# Nanobody variants against ribosomal protein eS24

The target was small ribosomal subunit protein eS24 from *Sulfolobus acidocaldarius*.

Target sequence: MSQQIKIKVSDKVEGIVERDIQNNVANRRELYIKLFHIGSGTPSRKELVKAIASTFSTAEDLVVVKKVFTNYGSGISYARVNVYKDKDSLQKLEPQYLIGRDTGQKIKKGGKSAQKQQ

Starting nanobody, numbered sequentially: QVQLVESGGGLVQAGGSLRLSCAASRYNFSRGVTAWFRRAPGKEREFVAAINGPLGFEYYADSVKGRFTISRDHAKNTVSLQMNSLRPEDTAVYYCAIVDVSKDPEDEEEYKYWGQGTRVTVSA

All structures and outcomes here were computed predictions, not laboratory measurements.

## Mutant 1

After the binder's CDR3 substitutions valine 101 to isoleucine and serine 102 to alanine, predicted affinity stood about level with that of the starting design, which remained the parent. Ile101 lay against target Ser57 and Thr58, as valine had. Ser102 had grazed target Ser57, Thr58 and Ala59, whereas alanine brushed only Ser57. The backbone of binder Asp100 lost its hydrogen bond to that serine.

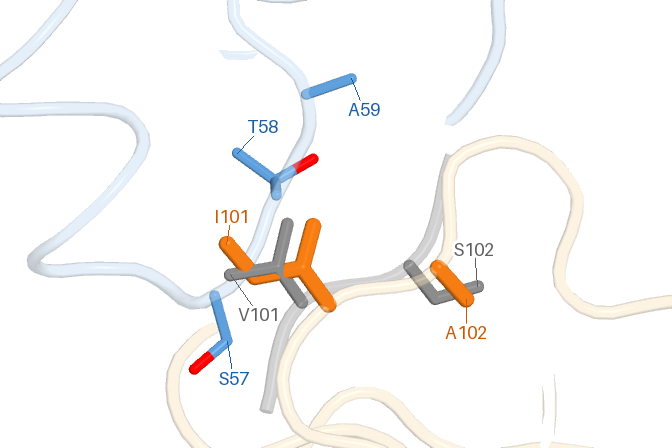
Valine 101 to isoleucine and serine 102 to alanine, with old side chains gray, new ones orange, and target Ser57, Thr58 and Ala59 blue. These views use one predicted model apiece and draw its polar contacts as dashes; the discussion ignores those that don't recur across predictions.

## Mutant 2

With aspartate 100 to arginine and valine 101 to isoleucine, the nanobody was predicted to bind slightly more avidly, and it became the parent. Binder residue 100 still bonded to target Ser57 through its backbone, and residue 101 still rested on target Ser57 and Thr58. These contacts did not explain the gain, and the charge reversal was not tested apart from the larger aliphatic side chain.

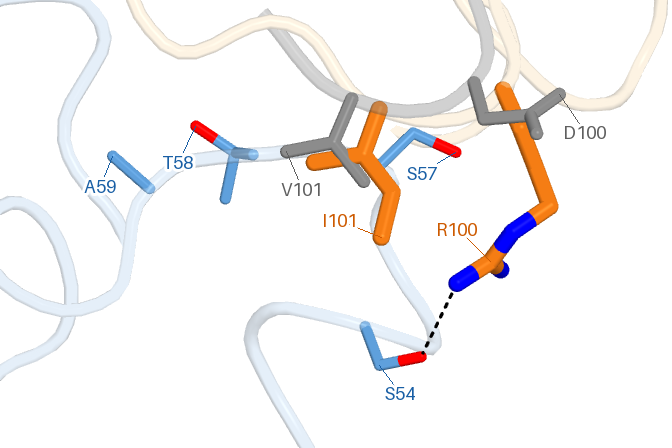
Aspartate 100 to arginine and valine 101 to isoleucine, with target Ser54, Ser57, Thr58 and Ala59.

## Mutant 3

Arginine 31 to threonine with serine 102 to alanine had a roughly neutral effect on predicted binding, so the parent was kept. In CDR1, Arg31 had only skimmed target Ser57. Thr31 formed a backbone hydrogen bond to it, while binder Gly32 lost one. Ala102 gave up the backbone bond that Ser102 had made with the same target residue, but binder Arg100 gained a bond to the backbone of target Ser54. These exchanges may have canceled out.

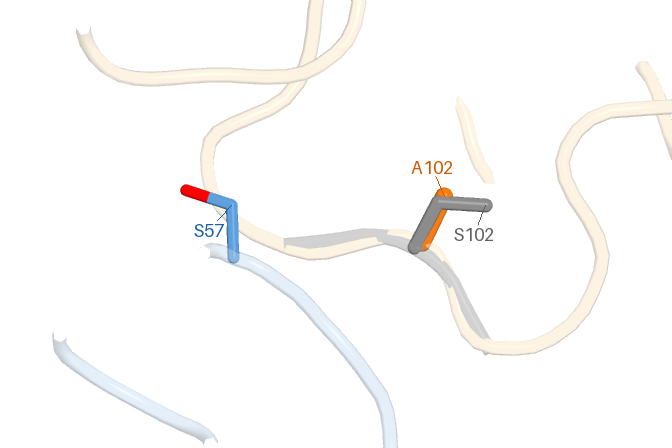
Serine 102 to alanine, with target Ser57.

## Mutant 4

Next came leucine 55 to tyrosine and arginine 100 to asparagine, which greatly worsened predicted binding and were dropped. In the parent's CDR2, Leu55 nestled among target Arg29, Phe56, Thr58 and Val83, its backbone bonded to Arg29, while the backbone of binder Arg100 bonded to target Ser57. The mutant could not be placed reliably on the target. A bulky ring with a polar hydroxyl might fit poorly in the leucine's largely nonpolar site, but either substitution could have been responsible.

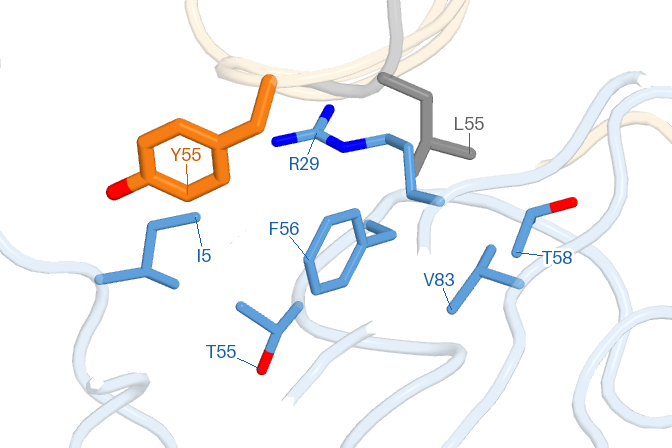
Leucine 55 to tyrosine, with target residues including Arg29, Phe56, Thr58 and Val83.

## Mutant 5

If tested, isoleucine 101 to leucine was expected to come out about level with the parent, and it was not adopted. Both isomers sat against target Ser57 and Thr58, suggesting that this surface accepted either branching pattern. Binder Lys103 added a salt bridge to target Asp61 and contacts with Gln115 and Gln117 in the target's tail, without evident benefit.

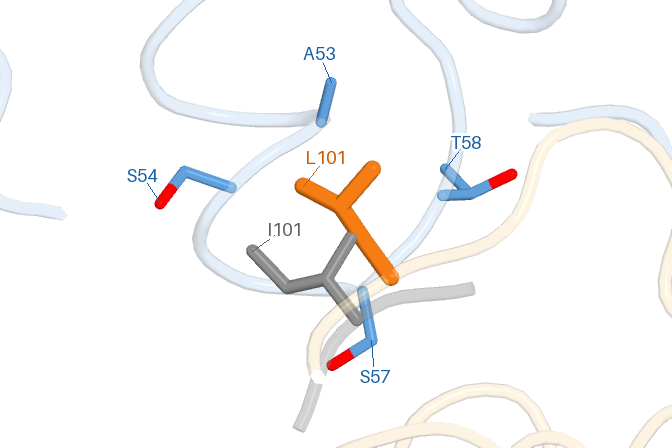
Isoleucine 101 to leucine, with target Ala53, Ser54, Ser57 and Thr58.

## Mutant 6

After leucine 55 to phenylalanine and isoleucine 101 to leucine, computed affinity stood close to that of the parent, which was retained. Phe55 kept the backbone bond to target Arg29 and the packing against Arg29, Phe56 and Val83, trading Thr58 for Leu31. Leu101 touched only target Ser57. Binder Pro54 and Ser102 lost backbone bonds, and binder Phe57 left target Asn27. Position 55 thus seemed to tolerate a nonpolar ring, making size alone an unlikely explanation for mutant 4.

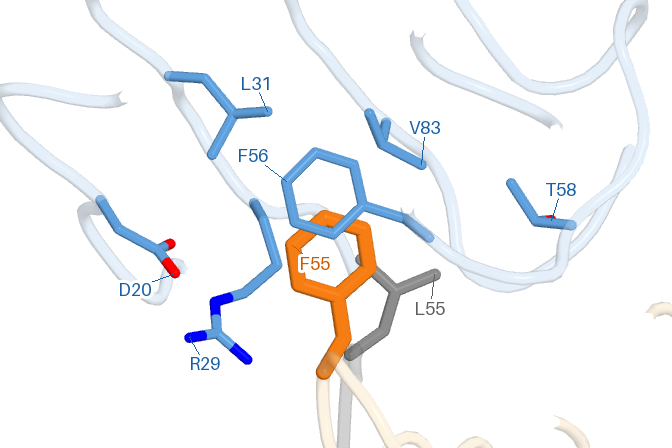
Leucine 55 to phenylalanine, with target residues including Arg29, Leu31, Phe56 and Val83.

## Mutant 7

With serine 30 to glycine and serine 102 to alanine, the nanobody was predicted to bind more avidly, and both substitutions were carried forward. Neither residue at position 30 made lasting contact with the target, and Ala102 kept the serine's backbone-to-backbone bond with target Ser57. Binder Arg100 gained a bond to the backbone of target Ser54, while binder Gly32 lost its bond to Ser57.

Those two shifts had also occurred in mutant 3, so they hardly explained the gain. Glycine may have let CDR1 settle more comfortably, since Ala102 had appeared in two neutral mutants, but neither substitution was tested alone.

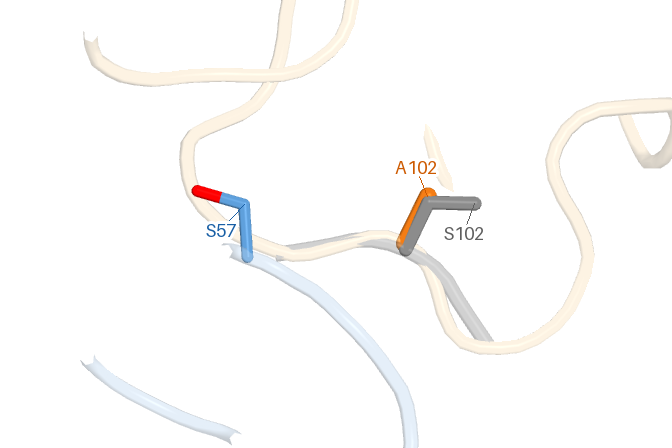
Serine 102 to alanine, shown with target Ser57.

## Mutant 8

Glutamate 58 to methionine with tyrosine 59 to arginine, both in CDR2, had a strongly unfavorable effect on predicted binding, and the parent stayed. Both positions kept their hydrogen bonds to target Lys85, but Arg59 did not lie against the lysine as the tyrosine had. In CDR3, contacts with target Ser54, Ser57 and Ala59 were also lost. Replacing an acid and an aromatic ring with a more positive pair plausibly suited the lysine poorly.

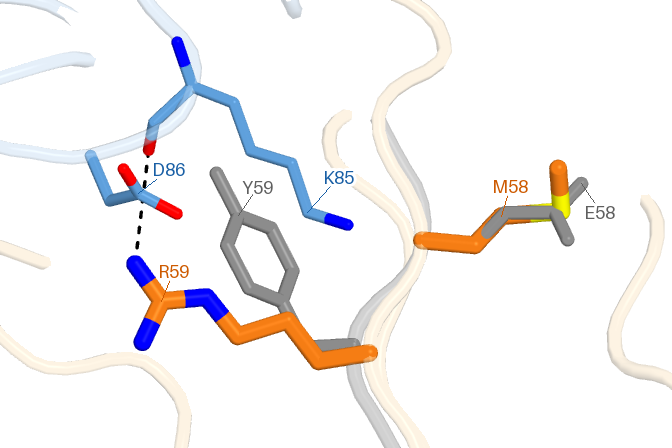
Glutamate 58 to methionine and tyrosine 59 to arginine, with target Lys85 and Asp86.

## Mutant 9

This mutant carried asparagine 52 to glutamine and lysine 103 to methionine, which sharply weakened modeled binding and were discarded. Gln52 bonded to the backbone of target Phe56 and Ser57, as asparagine had. Met103 kept the contact with target Ala59 and added Asp61, Leu62, Gln117 and Gln118, but binder Pro54 and Arg100 lost their backbone bonds. The longer amide may have displaced the loops, or the lysine's charge may have mattered. Wider packing did not compensate.

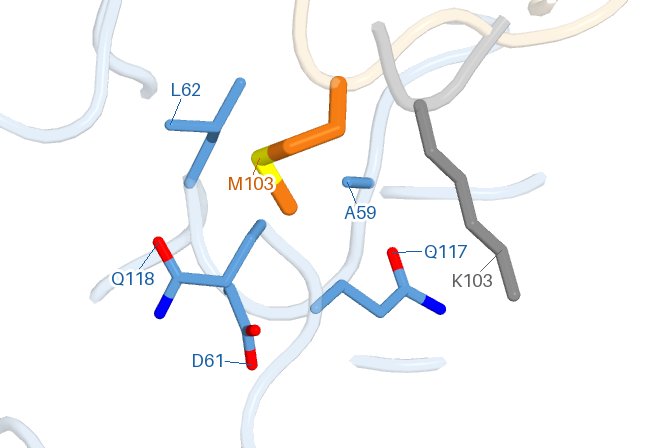
Lysine 103 to methionine, with target Ala59, Asp61, Leu62, Gln117 and Gln118.

## Mutant 10

In a test, leucine 55 to methionine with phenylalanine 57 to glutamine was expected to fall far behind the parent, so neither was kept. Leu55 had occupied the patch around target Phe56 and Val83, and binder Phe57 had covered target Asn27, Arg28, Tyr84 and Lys85. No dependable arrangement emerged for the mutant complex. Exchanging two hydrophobic anchors for flexible side chains, one of them polar, probably removed too much packing.

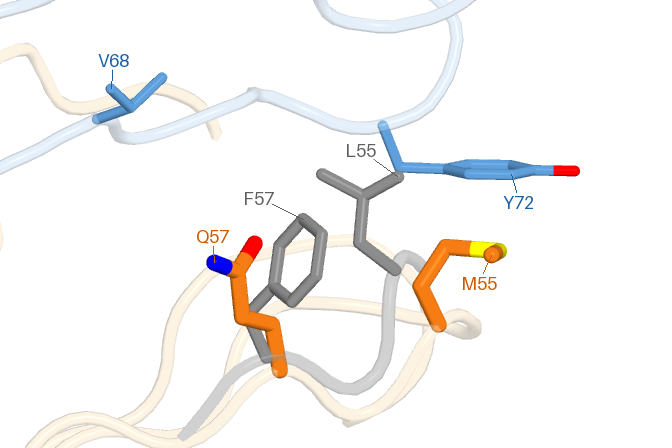
Leucine 55 to methionine and phenylalanine 57 to glutamine, with the parent overlaid on the mutant's pose and target Val68 and Tyr72 drawn.

## Mutant 11

After glutamate 58 to isoleucine, predicted affinity stood slightly above the parent's, and this mutant took its place. Residue 58 bonded to target Lys85 through its backbone both before and after. Nearby, binder Gly56 gained a backbone bond to target Gln22, and binder Phe57 exchanged target Tyr84 for Gln22. The benefit was probably indirect, perhaps because the beta-branched isoleucine steadied an extended CDR2 backbone. The result also suggested that losing the acid did not by itself explain mutant 8.

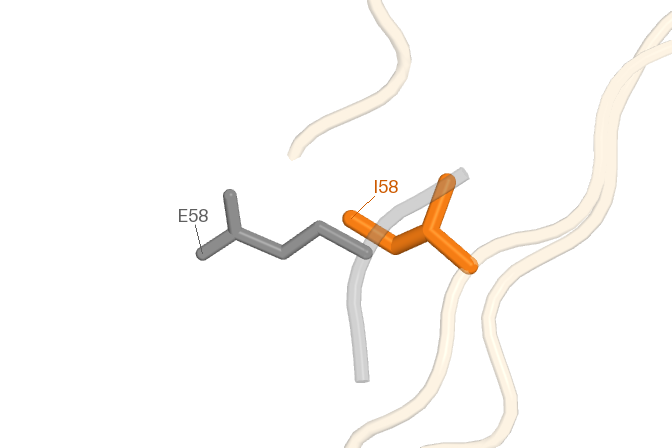
Glutamate 58 to isoleucine, with no target residue near enough to draw.

## Mutant 12

With valine 33 to aspartate and alanine 102 to serine, the nanobody was predicted to bind far less avidly, and the parent was kept. Val33 in CDR1 had made only glancing contact with target Ser57, and Ala102 had bonded to that residue's backbone. The mutant's position on the target was too uncertain to assign contacts. Because earlier parents had carried Ser102, suspicion fell on Asp33, which may have put a charge in a sheltered spot, although it was not tested alone.

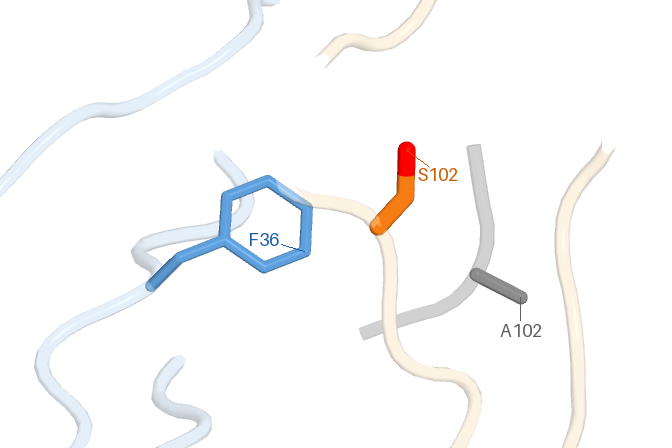
Alanine 102 to serine, with the parent superimposed on the mutant's pose and target Phe36 drawn.

## Mutant 13

Glutamate 110 to aspartate, in CDR3, was essentially neutral for predicted binding and was not carried forward. Neither acid engaged the target consistently, which may be why shortening the side chain mattered little. Binder Asp104 and Glu109 formed salt bridges with target Lys109 and Lys108, respectively, but these contacts with the tail brought no clear advantage.

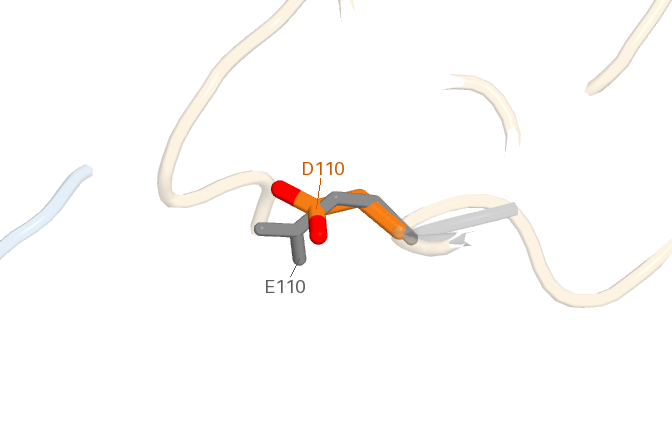
Glutamate 110 to aspartate, with no target residue within drawing range.

## Mutant 14

Next was arginine 100 to tyrosine, which worsened computed binding and was rejected. Arg100 had hydrogen-bonded to target Ser54 and, through its backbone, to Ser57. Tyr100 kept the latter bond and reached the backbone of Ser54. In CDR2, Pro54 and Gly56 lost their bonds to target Arg29 and Gln22, although binder Gly32 regained one to Ser57. The flexible, positive arginine may have suited this end of a target helix better than a rigid ring did.

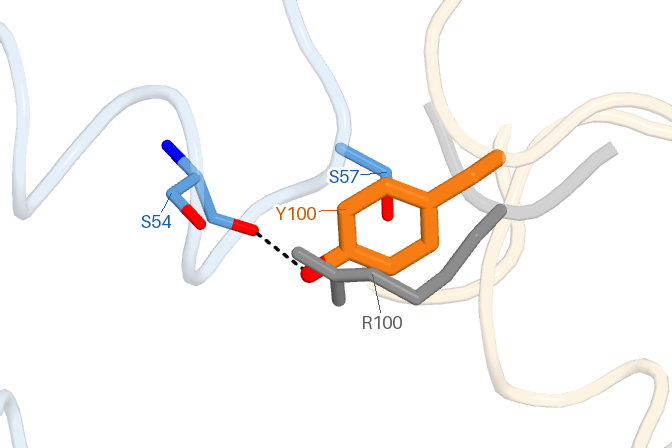
Arginine 100 to tyrosine, with target Ser54 and Ser57.

## Mutant 15

If tested, glycine 30 to serine with isoleucine 101 to proline was expected to trail far behind the parent, which stayed in place. Position 30 again made no stable contact. Pro101 still touched target Ser57 and Thr58 but lacked the isoleucine's contact with Ser54, to which binder Arg100 also lost its bond. CDR2 let go of target Gln22. Proline restricts the backbone and may have distorted CDR3, though losing Gly30 could also have contributed.

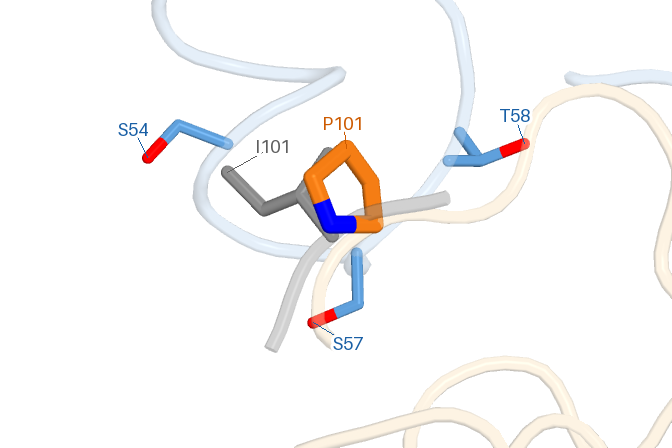
Isoleucine 101 to proline, with target Ser54, Ser57 and Thr58.

## Mutant 16

After lysine 103 to tyrosine, predicted affinity stood far below the parent's, and the substitution was dropped. Tyr103 rested on target Ala59 as the lysine had, but binder Ala102 lost its backbone bond with target Ser57, and CDR2 lost its contacts with target Gln22. Lysine may have complemented the nearby target acids Glu60 and Asp61, an inference that also fit mutant 9, with its uncharged methionine.

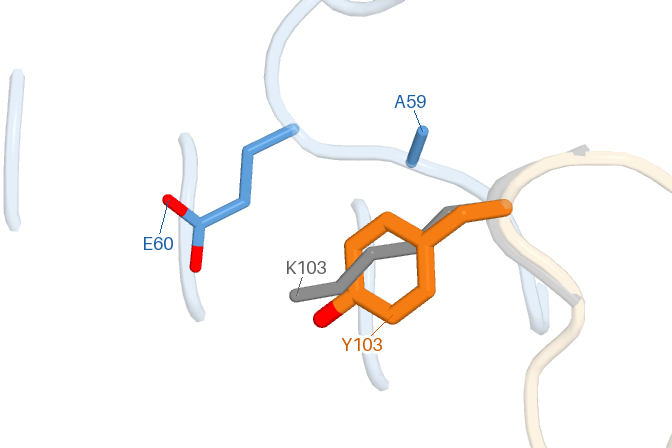
Lysine 103 to tyrosine, with target Ala59 and Glu60.

## The best design and what the target favored

Mutant 11 was the best overall, with predicted binding far better than that of the starting design. It combined serine 30 to glycine, glutamate 58 to isoleucine, aspartate 100 to arginine, valine 101 to isoleucine and serine 102 to alanine.

Final sequence: QVQLVESGGGLVQAGGSLRLSCAASRYNFGRGVTAWFRRAPGKEREFVAAINGPLGFIYYADSVKGRFTISRDHAKNTVSLQMNSLRPEDTAVYYCAIVRIAKDPEDEEEYKYWGQGTRVTVSA

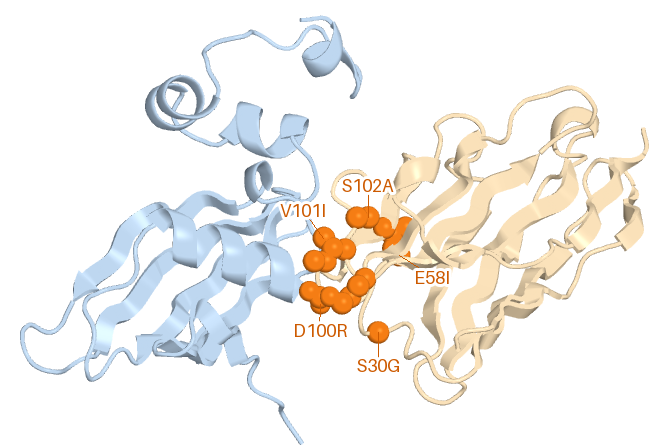
The whole final complex, with the target pale blue, the binder pale orange and side chains that differ from the start as orange spheres.

The predictions favored an interface carried by CDR2 and CDR3. In CDR2, this meant Asn52 bonding to the backbone of target Phe56 and Ser57, Pro54 resting on those residues, and leucine or phenylalanine at 55 against target Arg29, Phe56 and Val83. It also meant aromatic rings at 57 and 59 beside target Lys85, with isoleucine slightly preferred to glutamate between them.

In CDR3, the predictions favored arginine at 100 near target Ser54, a branched aliphatic residue at 101 on target Ser57 and Thr58, a small residue at 102 and lysine at 103 by target Ala59. Gly30 in CDR1 was favored together with Ala102.

They disfavored tyrosine at binder position 100 and, more strongly, at 103. On the less certain evidence of paired substitutions, they also argued for avoiding aspartate at 33, glutamine at 52 or 57, tyrosine or methionine at 55, arginine at 59, asparagine at 100, proline at 101 and methionine at 103. Extra contacts with the target's tail brought no predicted gain.